The target was a bacterial toxin with the sequence: MYRLSVEASTDLDSILDYSFINFGANVMIKYYKSLEKCFDILDDNPDLGIEVEHIRPDYLCLQHRSHLIFYKKIKVGILIVRLLHANMDVSRHFN

The starting binder was an antibody Fv, numbered sequentially along each chain: VH: QVQLVQSGAEVKKPGASVKVSCKAFGYTSTSYNIHWVRQAPGQGLEWVGWINIGNGNTNYAQKFQGRVTMTRDTSISTAYMELSRLRSDDTAVYYCARGFDHLDVLDIWGQGTMVTVSS VL: DIQMTQSPSSVSASVGDRVTIACRASESVDDYLNWYQQRPGKAPQLLIYAADLLQSGVPSRFSGSGSGTDFTLTINSLQPEDFATYYCQQNWRTPWTFGGGTKLEIK

Folding the sequences together gives this model.
């Protein structure tokens, strides 16, 4: 079972708001479904992401289309810690 | 006006390399992927790979892994595809296309660049 | 790799006809299925994305349907400018793959 951190939940809301405003409801819904499927795949295969030790120990990162999914393994499944646009300065969004 | 403009036609010998450019106009290129798709004469479409213009990440079809390199220059909004060790069956029109951000659908295409490989 | 199979490979039709073109994926692509039109000597142009969403500027006589593995492009009341080659394409999983194309010719 995957879980979203408070920060990741806020990130997701921002992604969906941006998607709705710029691309409309149909695109937003399809993208949201694709993100959820990606989270399920990562929960089943936690080592698909690349280690990003220079950001935090135990963090992994996978790019899904235009977004980076940052997550870590936890006792039962994975925790999604941040969802950042691939073009963002990643270092500014951790701490 | 949103458009992609590619470099001109190339004639190459087998074993050479070719580098095709794709310049973006009318939008912020660093927010999108650029895909490369080729079409041999009289044939269908074949995906070569993509590059994210903002971060430089690439994804290549396995068929081209080791022979293709995609790069970009964000200062001039230009993507590049270089294909090395050319063979006659690399003769094709090479298209660049913009991936529509969230769905990565190919919504804007360049005019194509004919690459001919012959001895 | 996800293989895309289009049928028929060619169609002969008249102005005003209704034409359907089929596309089948070797495994589910959900609704990540796009349709492109290519006129001779031109780059492909996006018609339909996400199985059934019409690209801006595309005439309403074009429509798409399907999900999973089986998809259809329908052209109602063909116009002279519709005689071209049509490609389906999946963008569910890399490598992204295209169907073999369907050439629509004037009868």
């Amino acid at each position: 079972m995957y879980r979203l951190s408070v920060e990741a939940s806020t990130d997701l809301d921002s992604i969906l708001d941006y998607s709705f405003i710029n691309f409309g409801a149909n695109v937003m819904i399809k993208y949201y479904k694709s993100l959820e499927k990606c989270f399920d795949i990562l929960d089943d295969n936690p080592d698909l992401g690349i280690e990003v030790e220079h950001i935090r120990p135990d963090y992994l990162c996978l790019q899904h289309r235009s977004h980076l999914i940052f997550y870590k393994k936890i006792k039962v499944g994975i925790l999604i810690v941040r969802l950042l646009h691939a073009n963002m300065d990643v270092s500014r969004h951790f701490n | 006006q949103v458009q992609l403009v590619q470099s001109g036609a190339e004639v190459k010998k087998p074993g050479a390399s070719v580098k095709v450019s794709c310049k973006a106009f009318g939008y912020t290129s660093t927010s999108y992927n650029i895909h490369w798709v080729r079409q041999a004469p009289g044939q269908g479409l074949e995906w070569v790979g993509w590059i994210n213009i903002g971060n430089g990440n690439t994804n290549y079809a396995q068929k081209f892994q080791g022979r293709v390199t995609m790069t970009r220059d964000t200062s001039i909004s230009t993507a590049y595809m270089e294909l090395s060790r050319l063979r006659s069956d690399d003769t094709a029109v090479y298209y660049c296309a913009r991936g529509f951000d969230h769905l990565d659908v190919l919504d804007i295409w360049g005019q194509g660049t004919m690459v001919t490989v012959s001895s | 790799d996800i293989q895309m199979t289009q049928s028929p490979s060619s169609v002969s039709a008249s102005v005003g006809d209704r034409v359907t073109i089929a596309c089948r994926a070797s495994e589910s692509v959900d609704d990540y299925l796009n349709w492109y039109q290519q006129r001779p000597g031109k780059a492909p142009q996006l018609l339909i994305y996400a199985a059934d969403l019409l690209q801006s500027g595309v005439p309403s006589r074009f429509s798409g349907s399907g999900s999973g593995t089986d998809f259809t492009l329908t052209i109602n009341s063909l116009q002279p400018e519709d005689f071209a080659t049509y490609y389906c394409q999946q963008n569910w999983r890399t490598p992204w793959t295209f169907g073999g194309g369907t050439k629509l010719e004037i009868k």

The site on the toxin combined a helical surface, including Phe23, Val27, Lys30 and Lys37, with strand and loop residues around Arg65 and Asn87. All structures and binding effects described here were predicted computationally rather than measured. Each mutant was made from, and compared with, the best design so far (the incumbent), and its changes were kept only where stated.

## Mutant 1

In heavy-chain N52D + light-chain L53I, the original asparagine had grazed toxin Gln63, Ala86 and Asn87, and the leucine had rested against toxin Asn26 and Lys30. Introduced into the starting design, the pair produced a predicted loss in binding. No reliable pose emerged, and neither change could be blamed individually.

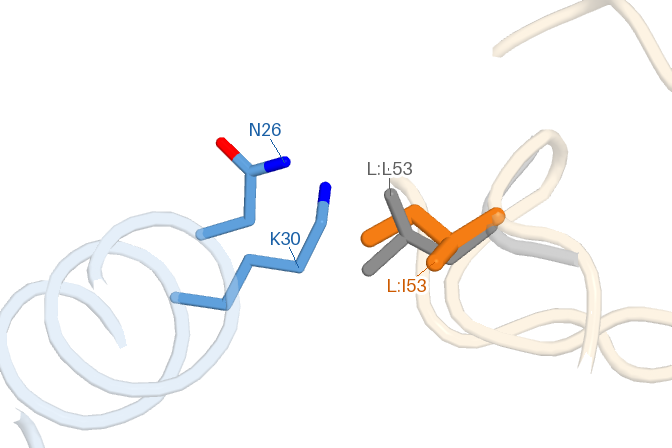
Light-chain L53I overlaid on the incumbent's pose, with the old side chain gray, the new one orange, and toxin Asn26 and Lys30 blue. Dashes in these pictures mark polar contacts in a single prediction; the discussion ignores those that don't recur across predictions.

## Mutant 2

Light-chain W92D replaced a tryptophan that lay against toxin Lys37. The change seemed to help predicted binding greatly, and this mutant became the incumbent. The aspartate formed a salt bridge with Lys37, suggesting that this lysine was better served by an opposite charge than by an aromatic ring. Elsewhere, heavy-chain Ser31 and Asn33 gained hydrogen bonds to the toxin.

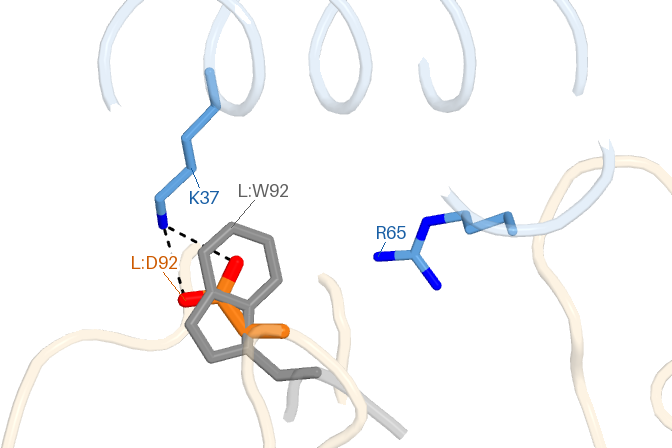
Light-chain W92D with toxin Lys37 and Arg65.

## Mutant 3

Heavy-chain N52Q + light-chain D31Y replaced an asparagine that brushed toxin Gln63 and Ala86 and an aspartate that paired with toxin Lys30. With both included, the binder was expected to fall far short of the incumbent. It could not be placed with confidence. Losing the salt bridge was a plausible cost, although the changes were not separated.

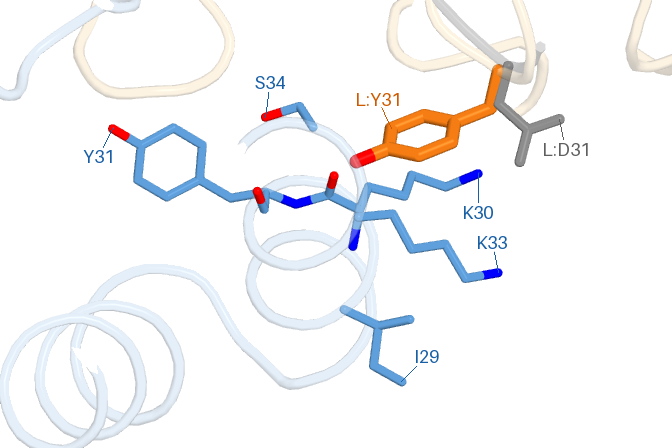
Light-chain D31Y overlaid on the incumbent's pose, near toxin Lys30, Lys33 and Ser34.

## Mutant 4

Heavy-chain L103Y + light-chain A50L enlarged two residues that touched toxin Lys30; the heavy-chain leucine also contacted toxin Val27, Tyr31 and Arg65. Together they greatly weakened the modelled interaction. No dependable pose was obtained, and crowding at either position could have been responsible.

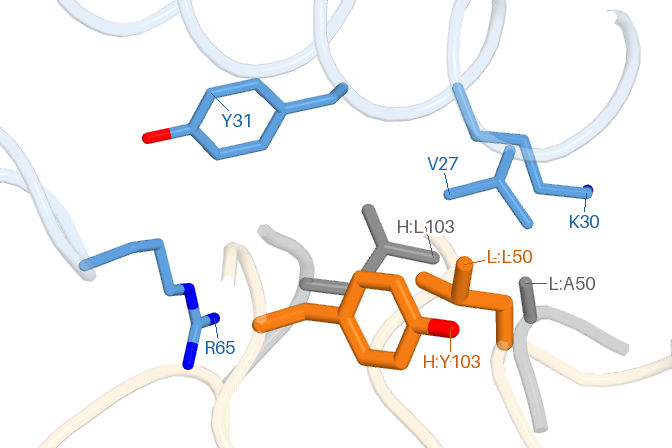
Heavy-chain L103Y + light-chain A50L with toxin Val27, Lys30, Tyr31 and Arg65.

## Mutant 5

Heavy-chain D101F was evaluated at an aspartate lying against toxin Phe23. This binder was predicted to bind far more weakly than the incumbent. Its pose was uncertain, but a bulky nonpolar ring probably fitted poorly near the toxin's polar Ser66 and His85.

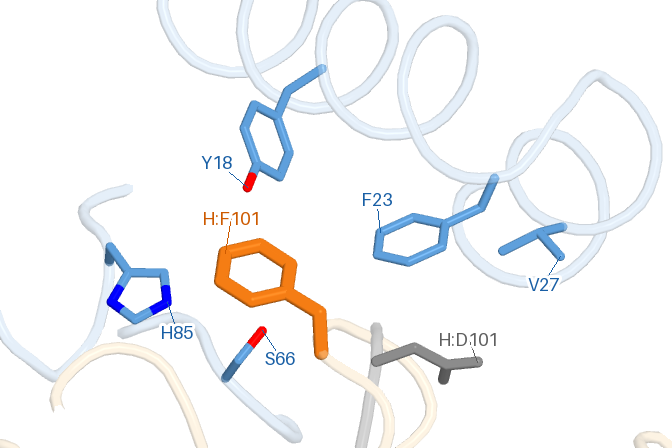
Heavy-chain D101F with toxin Phe23, Ser66 and His85.

## Mutant 6

Light-chain D92R reversed the charge of the residue paired with toxin Lys37. For the modelled complex, this was a strongly affinity-reducing change. No convincing binding mode remained. Repulsion between arginine and lysine was the likely cause, consistent with the earlier benefit of aspartate.

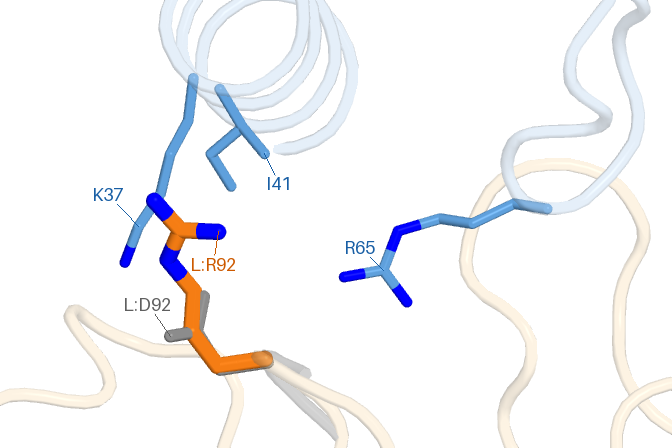
Light-chain D92R overlaid on the incumbent's pose, with toxin Lys37, Ile41 and Arg65.

## Mutant 7

Light-chain Y32D removed a tyrosine that packed against and hydrogen-bonded to toxin Lys30 and Ser34. Introduced into the incumbent, it produced a gain in computed binding and was carried forward. The aspartate formed a salt bridge with toxin Arg65, which apparently outweighed the tyrosine's contacts.

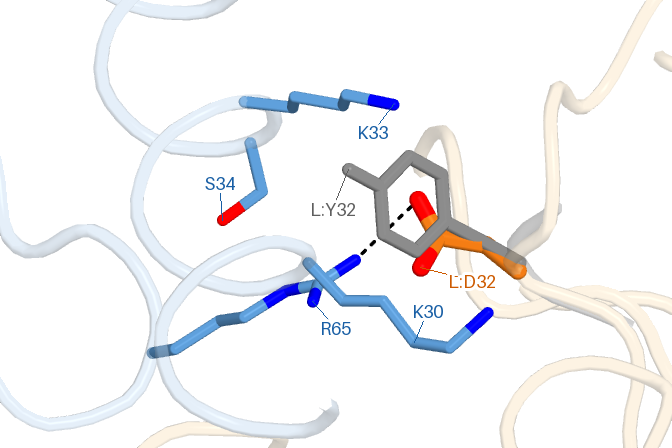
Light-chain Y32D with toxin Lys30, Ser34 and Arg65.

## Mutant 8

Light-chain A50W replaced an alanine that sat against toxin Lys30 and made a backbone hydrogen bond with it. The change seemed to hurt predicted binding badly. Tryptophan kept those contacts and reached toxin Val27 and Tyr31, but heavy-chain Leu103 lost its packing against toxin Lys30 and Tyr31. The large ring probably competed with Leu103 for the same surface.

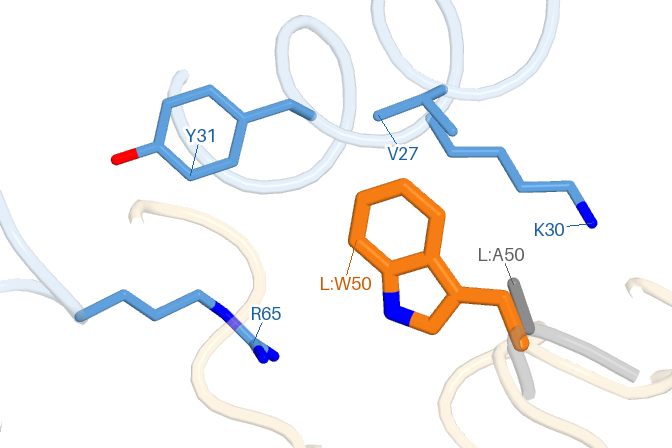
Light-chain A50W with toxin Val27, Lys30 and Tyr31.

## Mutant 9

Light-chain L53D put a charge where leucine had covered toxin Asn26 and Lys30. As long as it was included, the binder was expected to underperform the incumbent. The aspartate hydrogen-bonded to Asn26 and paired with Lys30, while light-chain Asp31 lost its own bridge to that lysine. The mutant seemingly traded one salt bridge for another while giving up nonpolar packing.

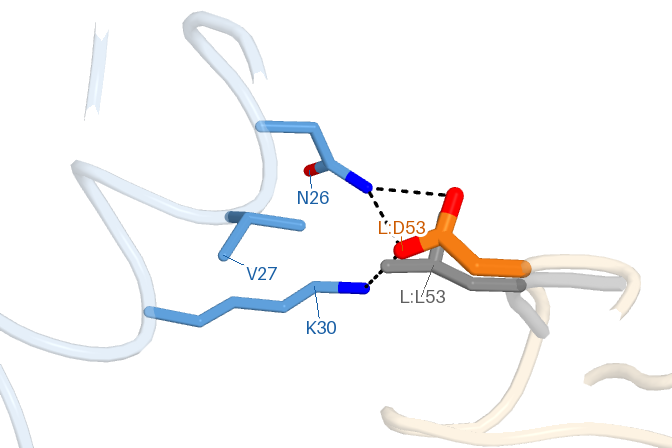
Light-chain L53D with toxin Asn26, Val27 and Lys30.

## Mutant 10

Heavy-chain T30S removed a methyl group from a residue in marginal contact with toxin Asn87. The change weakened the predicted interaction. Serine made no persistent toxin contact, and hydrogen bonds from heavy-chain Ser31 to toxin Asn87 and from heavy-chain Asp101 to toxin His85 disappeared. Threonine may have helped position the binding loops.

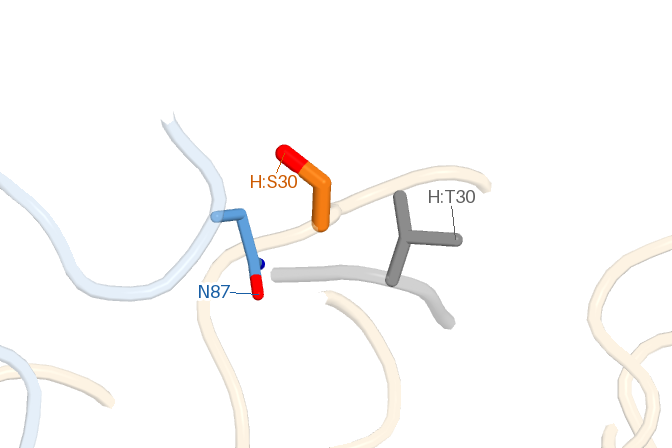
Heavy-chain T30S near toxin Asn87, with the incumbent overlaid on the mutant's pose.

## Mutant 11

Heavy-chain residues were left alone in light-chain N91D, evaluated at an asparagine that made a backbone hydrogen bond to toxin Arg65. This binder was computed to bind much more weakly than the incumbent. The aspartate kept that bond and added a salt bridge to Arg65, so the contacts did not explain the loss. Another acid near light-chain Asp32 and Asp92 may have concentrated too much negative charge.

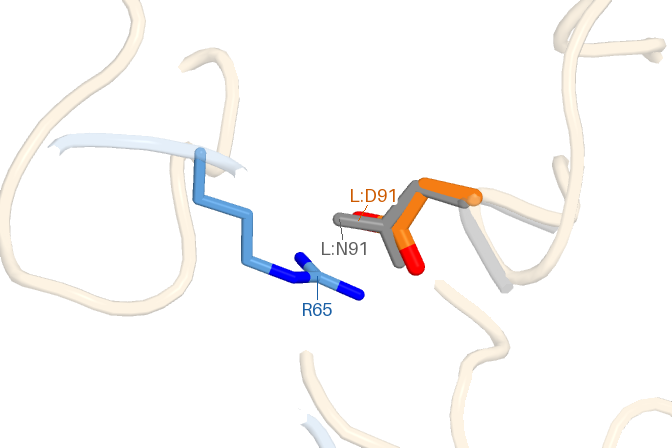
Light-chain N91D with toxin Arg65.

## Mutant 12

Heavy-chain F100N + light-chain D32Y replaced a phenylalanine resting on toxin Phe23 and reverted the aspartate paired with toxin Arg65. In the modelled complex, the combination was strongly affinity-enhancing, and it became the incumbent. The asparagine only skimmed toxin Ser66, while the tyrosine regained its contacts with toxin Lys30 and Ser34.

This design differed only by F100N from mutant 2, which had already been surpassed, so that change could be credited. Its sparse contacts did not explain the gain, though a smaller residue may have let the heavy-chain loop settle better.

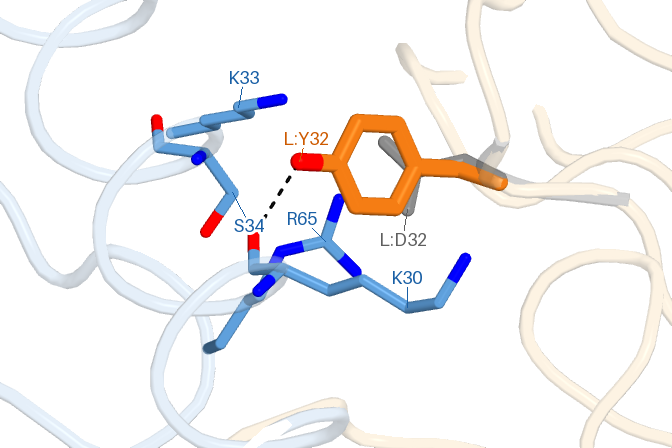
Light-chain D32Y with toxin Lys30, Ser34 and Arg65.

## Mutant 13

Heavy-chain D101S shortened a residue that touched toxin Phe23 and hydrogen-bonded to toxin Ser66 and His85. Placed in the incumbent, it produced a large loss in predicted binding. Serine made only glancing contact with Phe23 and Ser66. Since phenylalanine had also fared poorly, the carboxylate itself probably mattered.

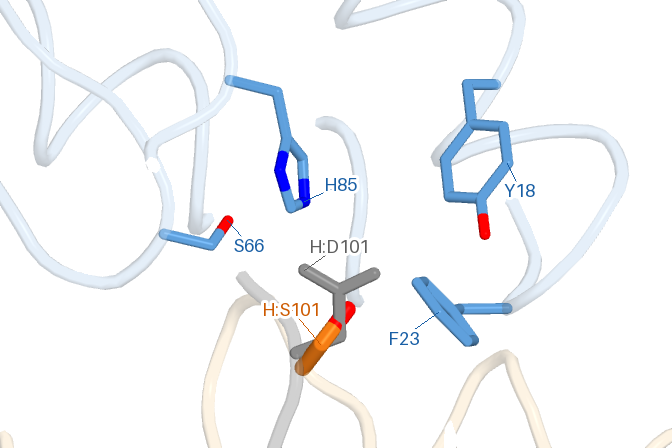
Heavy-chain D101S with toxin Phe23, Ser66 and His85.

## Mutant 14

Light-chain A50I placed a branched side chain where alanine met toxin Lys30. The change seemed to hurt computed binding. Isoleucine contacted toxin Val27 and Lys30 but lost the backbone hydrogen bond, while light-chain Asp52 lost its salt bridge and light-chain Leu53 its packing. As with tryptophan, added bulk appeared to displace neighbouring contacts.

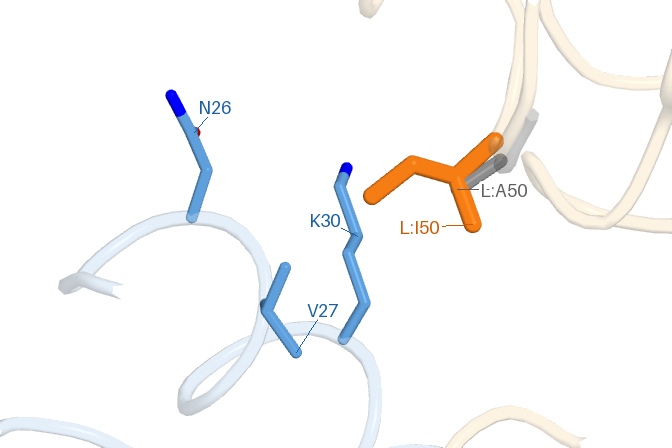
Light-chain A50I with toxin Asn26, Val27 and Lys30.

## Mutant 15

Light-chain N91Q lengthened the residue that made a backbone hydrogen bond to toxin Arg65. With it included, the binder was predicted to trail the incumbent. The bond persisted, leaving no explanation in the contacts. Taken with N91D, the result suggested a preference for both the length and the neutrality of asparagine.

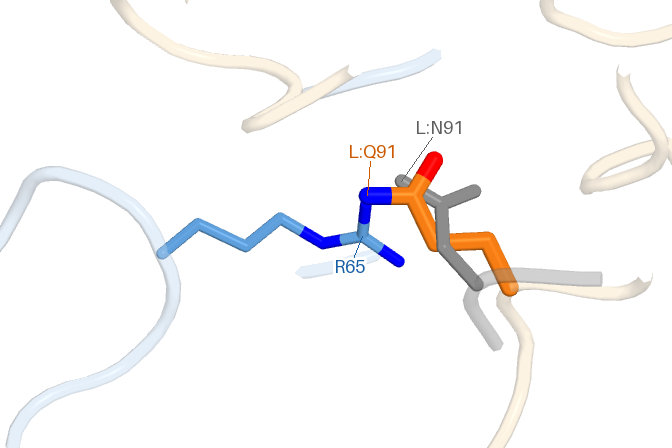
Light-chain N91Q with toxin Arg65.

## Mutant 16

Heavy-chain H102A truncated a histidine that nestled among toxin Ser19, Phe23, Tyr31 and His67 and hydrogen-bonded to toxin Ser19 and Ser66. The change weakened the modelled interaction. Alanine retained only the Phe23 contact, presumably being too small to fill the space and unable to replace the ring's polar bonding.

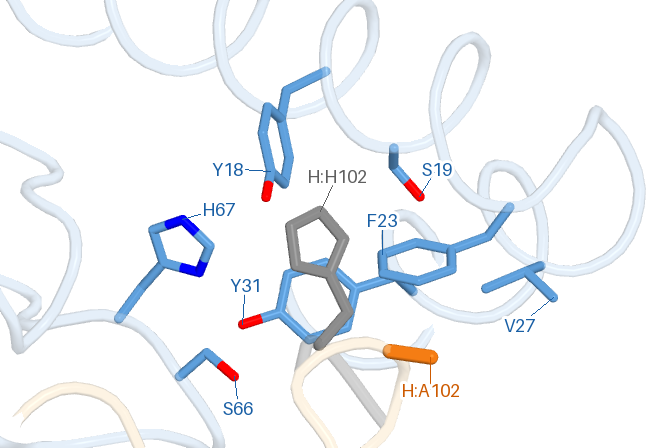
Heavy-chain H102A with toxin Ser19, Phe23, Tyr31, Ser66 and His67.

## Best design and target preferences

Mutant 12 was best overall and was predicted to bind far better than the start, from which it differed by heavy-chain F100N + light-chain W92D. Its sequence was: VH: QVQLVQSGAEVKKPGASVKVSCKAFGYTSTSYNIHWVRQAPGQGLEWVGWINIGNGNTNYAQKFQGRVTMTRDTSISTAYMELSRLRSDDTAVYYCARGNDHLDVLDIWGQGTMVTVSS VL: DIQMTQSPSSVSASVGDRVTIACRASESVDDYLNWYQQRPGKAPQLLIYAADLLQSGVPSRFSGSGSGTDFTLTINSLQPEDFATYYCQQNDRTPWTFGGGTKLEIK

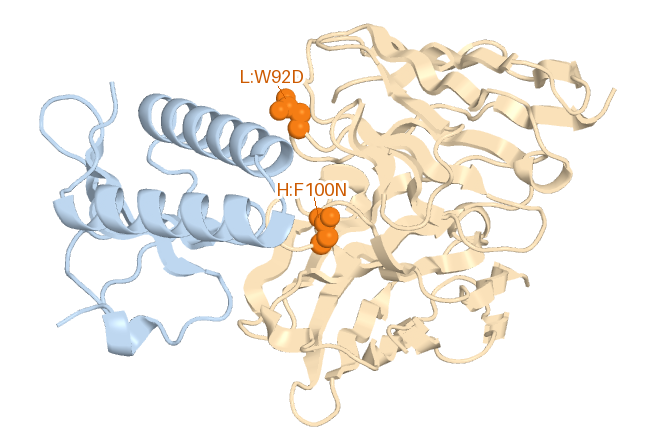
The final complex, with the toxin pale blue, the binder pale orange and the side chains that differ from the start as orange spheres.

On the light chain, the predictions favored well-placed acids facing the toxin's lysines. Light-chain Asp92 and Asp30 met toxin Lys37, and light-chain Asp31 and Asp52 met toxin Lys30. Around them, the preferred light-chain residues were a small Ala50, a nonpolar Leu53 and a neutral Asn91. Light-chain position 32 accepted tyrosine or aspartate; aspartate did better alongside heavy-chain Phe100 but was untested with Asn100.

On the heavy chain, the predictions favored asparagine over phenylalanine at position 100, a hydrogen-bonding Asp101, the polar ring of His102 and retention of Thr30, with Leu103 supplying nonpolar packing against the toxin helix. They disfavored trimming heavy-chain residues 101 or 102, adding bulk at light-chain position 50, placing a positive charge at light-chain position 92, and introducing acids at light-chain positions 53 or 91, even where these formed new salt bridges.